# Side-chain swaps in a minibinder against a Limnohabitans DUF4440 protein

The target was a DUF4440 domain-containing protein from an unclassified Limnohabitans, possibly just one domain of it. The site lay mainly on its helices, bordered by strands and loops.

Target sequence: MGGRGASLEHQNGMKNMSALIAEEQRRQAMLGGDIAALEALLSEGLVYVHSTGGRDTKTTYLKKLASGSLKYLTLSFEDLQVHAAGPGEMVTGRMSAEVIIGGQSKAIRSLFLTVWMPEPGADGQQVMRMLAYQGAPYPV

Starting minibinder, 83 residues: MSKEARAIVGAAGLFKEVKNSPEFQAAAKNGDDKEAYRLVEARLKAHVKEKGIDRESAEVYSEVMKGQLKLNIEAAAQARASQ

Here is the predicted structure of the unmutated complex.
Amino acid sequence: MGGRGASLEHQNGMKNMSALIAEEQRRQAMLGGDIAALEALLSEGLVYVHSTGGRDTKTTYLKKLASGSLKYLTLSFEDLQVHAAGPGEMVTGRMSAEVIIGGQSKAIRSLFLTVWMPEPGADGQQVMRMLAYQGAPYPV
Amino acid sequence: MSKEARAIVGAAGLFKEVKNSPEFQAAAKNGDDKEAYRLVEARLKAHVKEKGIDRESAEVYSEVMKGQLKLNIEAAAQARASQ
């Protein structure tokens, strides 16, 4: 039984790590301004609510990063927890970032919740895409 | 993916191509902002012509590429000021 040596916990861990892998990919893409990577991670139906209350769609969020009106200089995620959400997953965590917004440097700390849903990819395989982002100010 | 989103992704890719060219890197190293803008504009015009990019999409390309260039120039100026 060589190829079946992995435990059920290992298989579940790969599924949970998939959401955490996607969040790390999102962090890297935001920090690097990698628009193609972000486009691949974001659902066409994305609702993005910033911790300040501003809202974006996939297109308007991508445009902010692509045009440079929003740029992440540093970005860290902490205390990530994965929660089942039917066929998808929710991730809760904290974000700390130094950003340039409209030419001004700002420090942002927030709580966030993301919703990841399986969607068909280019080859018909299911891929996880972020359907929702909700930020909130980090409590003192 | 919407037409606007395709233009945004395409524009980001096109700027990355220009940014990595030897001509752009030389202009950036020399602080020659005028040449950097010329290179970006020339590449954008060529791309629009080559691919038949419609007017609305070309405006998105222009906005994205000029914004990325401005950020690049500002970062270089900041690095010099910090020395």

At the start, the binder's N-terminus and helix 1 lay against target Ile35, Glu39, Thr59, Leu62 and Lys63, while its helix 4 met target Lys63, Leu65, Ala66 and Lys71. Every swap was made in the binder, and each variant was compared with the working design, meaning the best one up to then. All structures and effects on binding were computed, not measured.

## 1. Positions 1 and 4

Think of methionine 1 to tyrosine plus glutamate 4 to aspartate as a large downgrade to predicted binding. Binder Met1 had rested on target Glu39, while binder Glu4 had touched target Thr59 and formed a salt bridge with target Lys63. The variant could not be placed reliably. The shorter aspartate may have struggled to reach the lysine, but either swap could have been responsible.

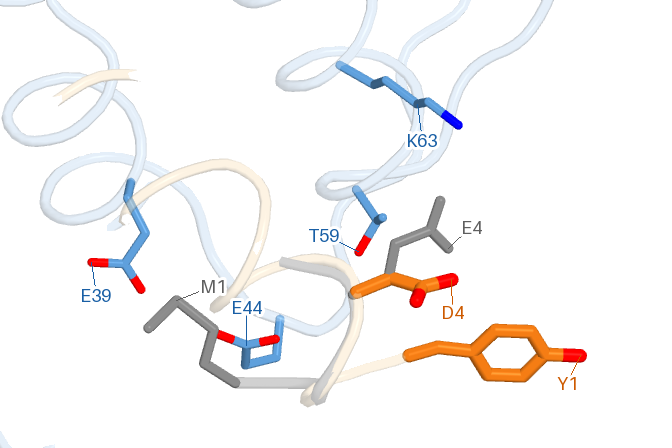
Methionine 1 to tyrosine and glutamate 4 to aspartate on the earlier pose, with old side chains gray, new ones orange, and target Glu39, Glu44, Thr59 and Lys63 blue. Dashes in these pictures mark polar contacts in a single prediction; the description keeps to bonds found in a majority of the models.

## 2. Positions 2 and 71

Serine 2 to threonine with leucine 71 to histidine was likely a setback, going by the prediction. Binder Ser2 had only grazed target Glu44 and Thr59, whereas binder Leu71 had leaned on target Lys71. No dependable pose emerged. A lysine's hydrocarbon stem may suit leucine better than polar histidine, though the swaps were not separated.

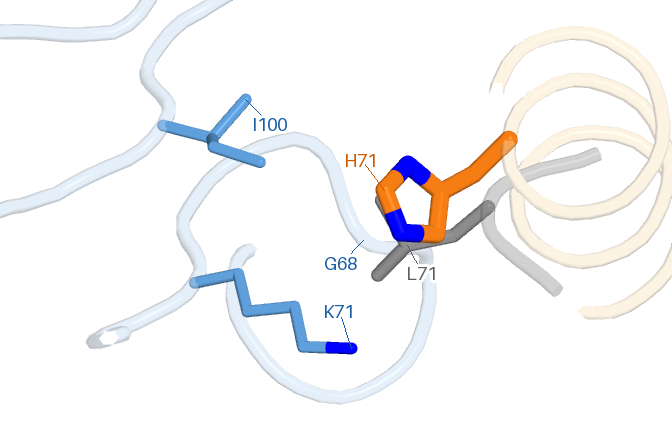
Leucine 71 to histidine, near target Gly68, Lys71 and Ile100.

## 3. Position 64

With valine 64 to phenylalanine, the modelled association with the target seemed to deteriorate sharply. Binder Val64 had sat against target Ala66, and the variant's placement was uncertain. Helices can approach closely over an alanine, so there was probably little room for a ring.

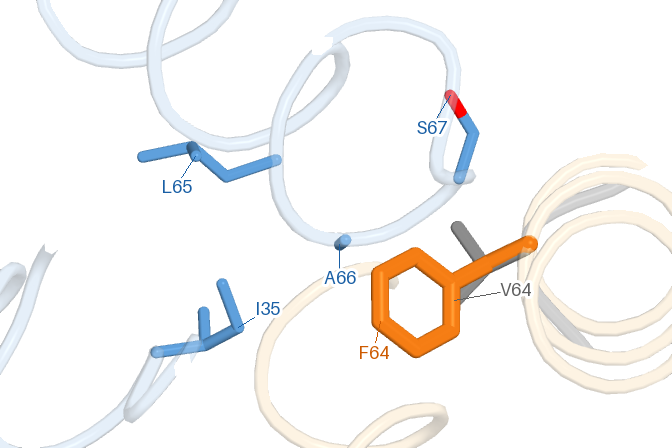
Valine 64 to phenylalanine on the earlier pose, near target Ile35, Leu65, Ala66 and Ser67.

## 4. Positions 2 and 68

Applied to the working design, serine 2 to glutamine and glutamine 68 to phenylalanine strongly disfavored predicted binding. Binder Ser2 had been peripheral, but binder Gln68 had packed against target Ala66 and hydrogen-bonded to the backbone of target Leu65 and Ala66. A phenyl ring cannot make those bonds, which may be why no clear binding mode remained, although position 2 could have contributed.

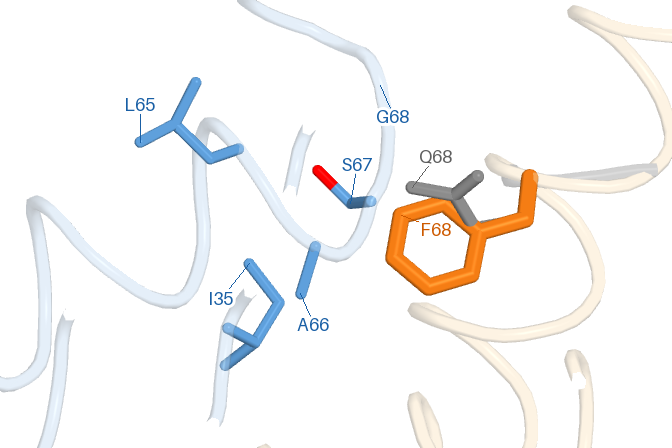
Glutamine 68 to phenylalanine on the earlier pose, near target Leu65, Ala66 and Ser67.

## 5. Position 63

Think of glutamate 63 to glutamine as a major downgrade to computed binding. Binder Glu63 had formed a salt bridge with target Lys63, and the variant had no trustworthy pose. Glutamine keeps nearly the same size and shape, so the charge was probably what mattered.

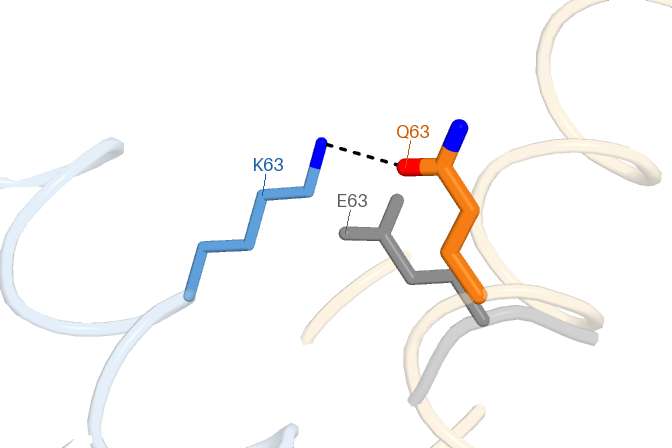
Glutamate 63 to glutamine, beside target Lys63.

## 6. Positions 67 and 68

Glycine 67 to leucine with glutamine 68 to methionine was likely a severe setback for modelled binding. Binder Gly67 had just brushed target Ser67, next to the bonds from binder Gln68 to the target backbone. The new contacts could not be assigned. Leucine may have crowded a close approach, and methionine lacks glutamine's hydrogen-bonding amide.

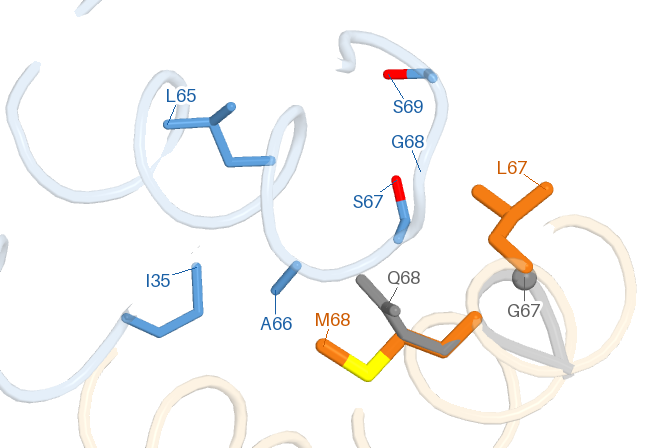
Glycine 67 to leucine and glutamine 68 to methionine on the earlier pose, near target Leu65, Ala66 and Ser67.

## 7. Positions 5 and 64

With alanine 5 to histidine and valine 64 to tryptophan, the predicted association seemed to deteriorate badly. Binder Ala5 had lightly touched target Thr59 and binder Val64 had met target Ala66, but the variant found no convincing fit. Too much bulk at position 64 would agree with variant 3, leaving the histidine's own effect unknown.

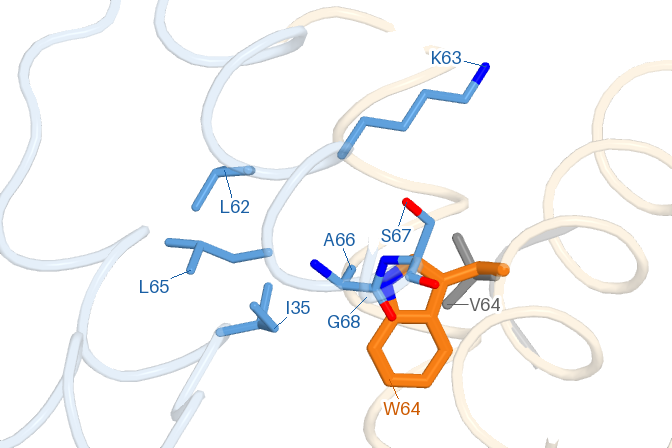
Valine 64 to tryptophan on the earlier pose, near target Leu62, Lys63 and Ala66.

## 8. Positions 9 and 67

Applied to the working design, valine 9 to histidine and glycine 67 to serine heavily disfavored computed binding. Binder Val9 had lain against target Glu39, and binder Gly67 had skimmed target Ser67. Both swaps added size and polarity at the interface, so either might have spoiled the fit. The resulting pose was too uncertain to tell.

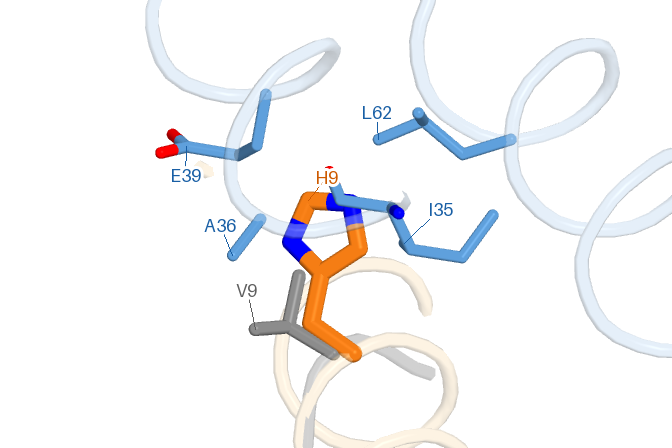
Valine 9 to histidine on the earlier pose, near target Ile35, Ala36, Glu39 and Leu62.

## 9. Positions 1 and 71

Think of methionine 1 to arginine plus leucine 71 to glutamate as a downgrade to expected binding. Binder Met1 had packed against target Glu39, but the arginine only grazed target Glu44 and Thr59. Binder Leu71 had packed against target Lys71, but the glutamate only brushed target Ser67 and Gly68.

Although both new charges looked complementary to the target, neither formed a salt bridge. New contacts from binder Ile8 to target Thr59 and binder Val9 to target Ala36 apparently did not make up the loss.

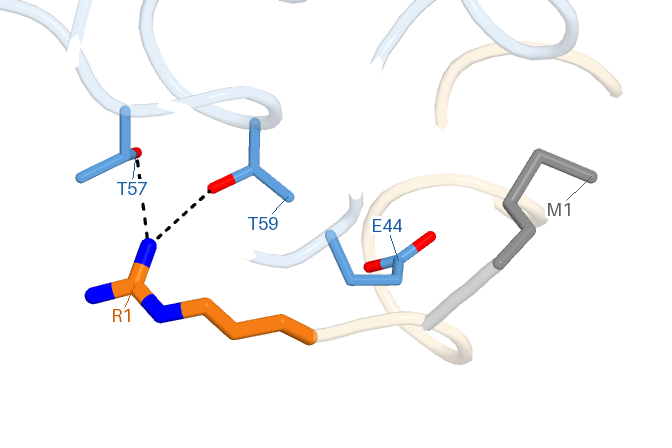
Methionine 1 to arginine, with the old binder laid onto the new pose, near target Glu44, Thr57 and Thr59.

## 10. Position 1

Methionine 1 to arginine alone was likely a large setback for predicted binding. Where binder Met1 had rested on target Glu39, there was now no reliable pose, suggesting that an opposite charge could not substitute for that packing. The contacts did not explain why this fared worse than variant 9.

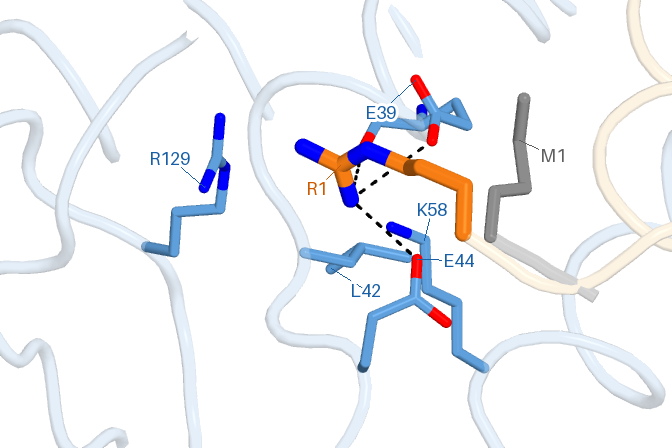
Methionine 1 to arginine, near target Glu39, Leu42, Glu44 and Lys58.

## 11. Position 1

With methionine 1 to leucine, the computed association seemed to deteriorate steeply, and the binder's placement became unclear. Hydrophobicity alone was evidently not enough. Since every replacement tried here fared poorly, methionine's slim, flexible, uncharged chain may have been what fitted against target Glu39.

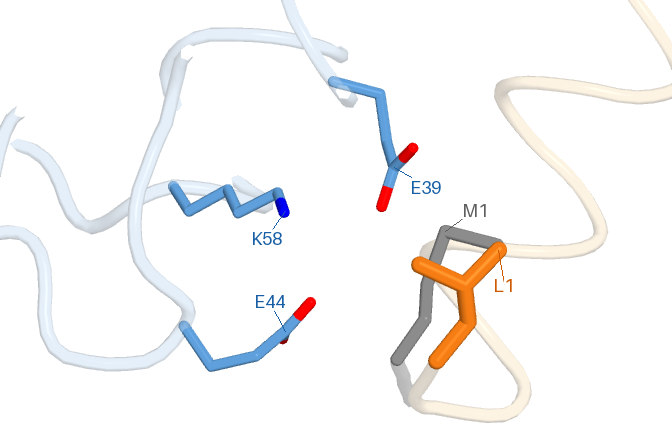
Methionine 1 to leucine on the earlier pose, near target Glu39, Glu44 and Lys58.

## 12. Position 4

Applied to the working design, glutamate 4 to leucine strongly disfavored modelled binding. Binder Glu4 had touched target Thr59 and paired with target Lys63. Leucine cannot form that salt bridge, and no credible pose was found. Together with variant 5, this suggested that the lysine needed both of its acidic partners.

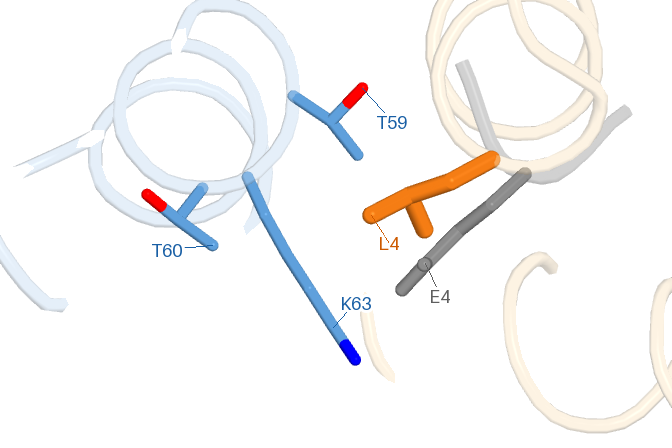
Glutamate 4 to leucine on the earlier pose, near target Thr59, Thr60 and Lys63.

## 13. Position 74

Think of glutamate 74 to methionine as an upgrade to predicted binding. Neither side chain made steady contact with the target from this spot on binder helix 4, so the contacts did not explain the gain. This variant replaced the starting sequence as the working design.

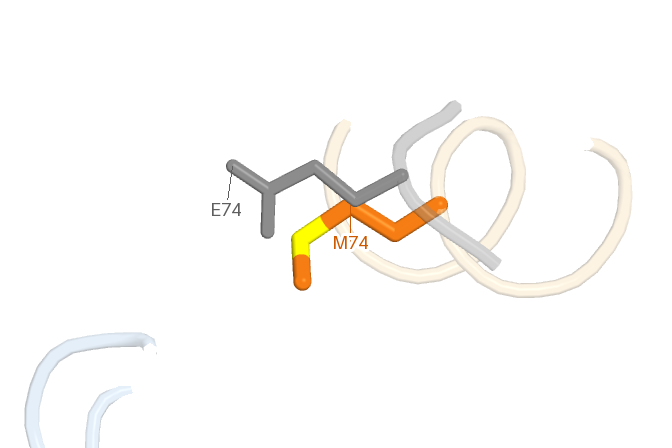
Glutamate 74 to methionine, with no target residue close enough to draw.

## 14. Position 5

Alanine 5 to isoleucine was likely a large improvement in computed binding. In the working design, binder Ala5 had packed against target Thr59, and isoleucine reached target Lys58 as well. Binder Val9 also gained target Ala36, while binder Ser2 lost a hydrogen bond to target Thr59. The larger aliphatic side chain probably filled space along the lysine's stem and the threonine, outweighing that loss. Ile5 was carried forward with Met74.

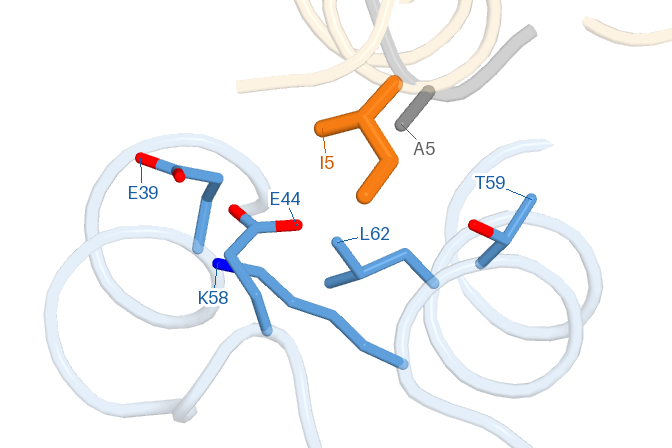
Alanine 5 to isoleucine, near target Glu39, Lys58, Thr59 and Leu62.

## 15. Position 68

With glutamine 68 to isoleucine, the predicted association seemed to deteriorate drastically. Binder Gln68 had bonded to the backbone of target Leu65 and Ala66, and by now also shared a main-chain hydrogen bond with target Ser67. The variant had no well-defined pose. This swap isolated the position, supporting the idea that nonpolar packing could not replace the amide. Gln68 stayed.

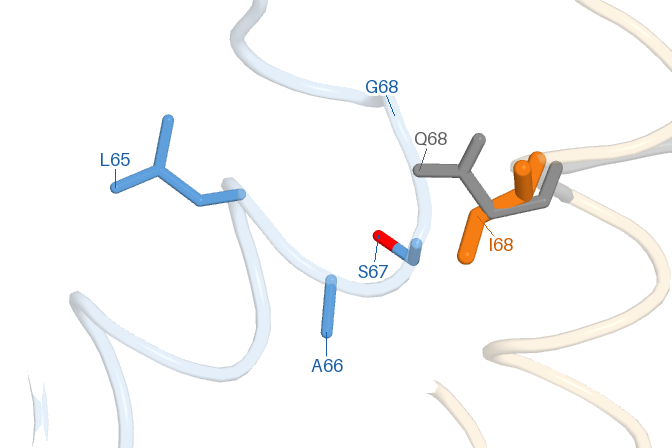
Glutamine 68 to isoleucine on the earlier pose, near target Leu65, Ala66, Ser67 and Gly68.

## 16. Position 26

Applied to the working design, alanine 26 to glutamate was about neutral for modelled binding. This position on binder helix 2 had no lasting target contact before or after, which probably made the charge easy to tolerate. The swap was not kept.

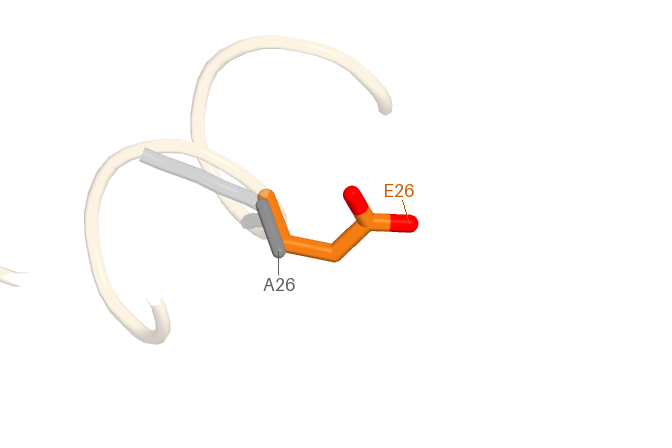
Alanine 26 to glutamate, with no target residue near enough to show.

## 17. Position 66

Think of lysine 66 to methionine as an upgrade to expected binding. Neither residue steadily touched the target, but nearby binder Gln68 gained packing against target Ser67. The effect may have been indirect, perhaps through the seating of binder helix 4. Met66 joined the working design.

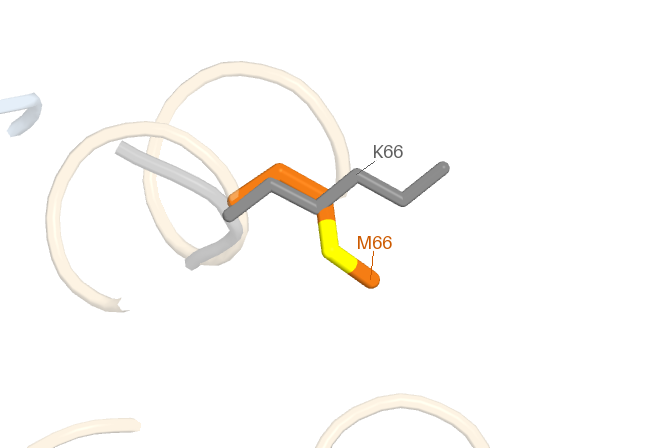
Lysine 66 to methionine, with no target residue within drawing range.

## 18. Positions 75 and 82

Alanine 75 to leucine with serine 82 to alanine was likely an improvement in predicted binding. Binder Ala75 had made no steady contact, whereas leucine packed against target Lys71 and Ile100, both in strands. Binder Met74 now reached target Ile100 and Gly103, and binder Leu71 added target Gly68.

Binder position 82 stayed out of the interface. A wider hydrophobic patch around binder Leu75 was therefore a plausible explanation, though neither swap was tested alone. Both were carried forward.

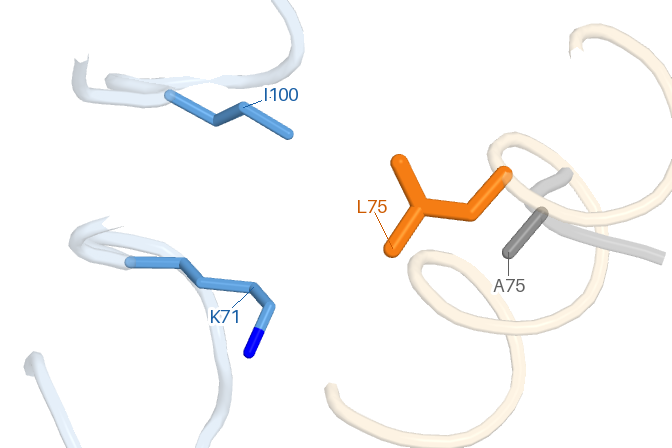
Alanine 75 to leucine, near target Lys71 and Ile100.

## 19. Positions 4 and 68

With glutamate 4 to glutamine and glutamine 68 to threonine, the modelled association seemed to deteriorate severely, leaving no dependable pose. The first swap removed a charge that had paired with target Lys63. The second stayed polar but was probably too short to reach the backbone of target Leu65 and Ala66. Their effects could not be separated, and neither was kept.

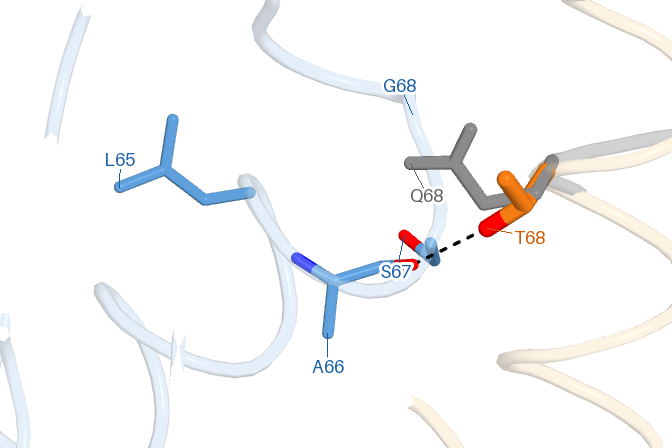
Glutamine 68 to threonine, near target Leu65, Ala66, Ser67 and Gly68.

## What this target wants from a binder

The best design was variant 18, which combined alanine 5 to isoleucine, lysine 66 to methionine, glutamate 74 to methionine, alanine 75 to leucine and serine 82 to alanine. Its predicted binding was far better than that of the start, and its interface was modelled with confidence.

Final sequence: MSKEIRAIVGAAGLFKEVKNSPEFQAAAKNGDDKEAYRLVEARLKAHVKEKGIDRESAEVYSEVMMGQLKLNIMLAAQARAAQ

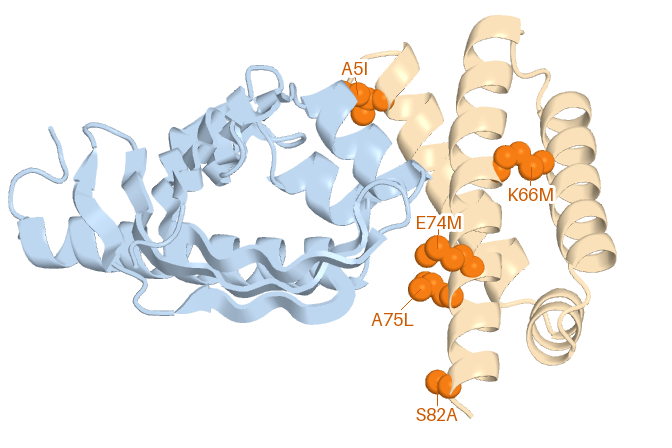
The whole final complex, with the target pale blue, the binder pale orange and side chains that differ from the start as orange spheres.

The predictions favored a polar center, with glutamates at binder positions 4 and 63 pairing with target Lys63, and glutamine at binder position 68 bonding to the backbone of target Leu65 and Ala66.

Around it they favored nonpolar side chains sized to the space. At one end, binder Met1, Ile5, Ile8, Val9 and Ala12 covered the target helices, with Ile5 against target Glu39, Lys58 and Thr59. On helix 4, compact binder Val64 suited target Ala66, while binder Leu71, Met74 and Leu75 spread over target Gly68, Lys71, Ile100 and Gly103. Methionine was also preferred to lysine at binder position 66, without a direct contact.

The predictions argued against neutralizing either central glutamate, replacing binder Met1 or Gln68, or putting an aromatic ring at binder position 64. Larger residues at binder position 67 and polar ones at 9 and 71 also looked unfavorable, though that evidence came only from paired swaps.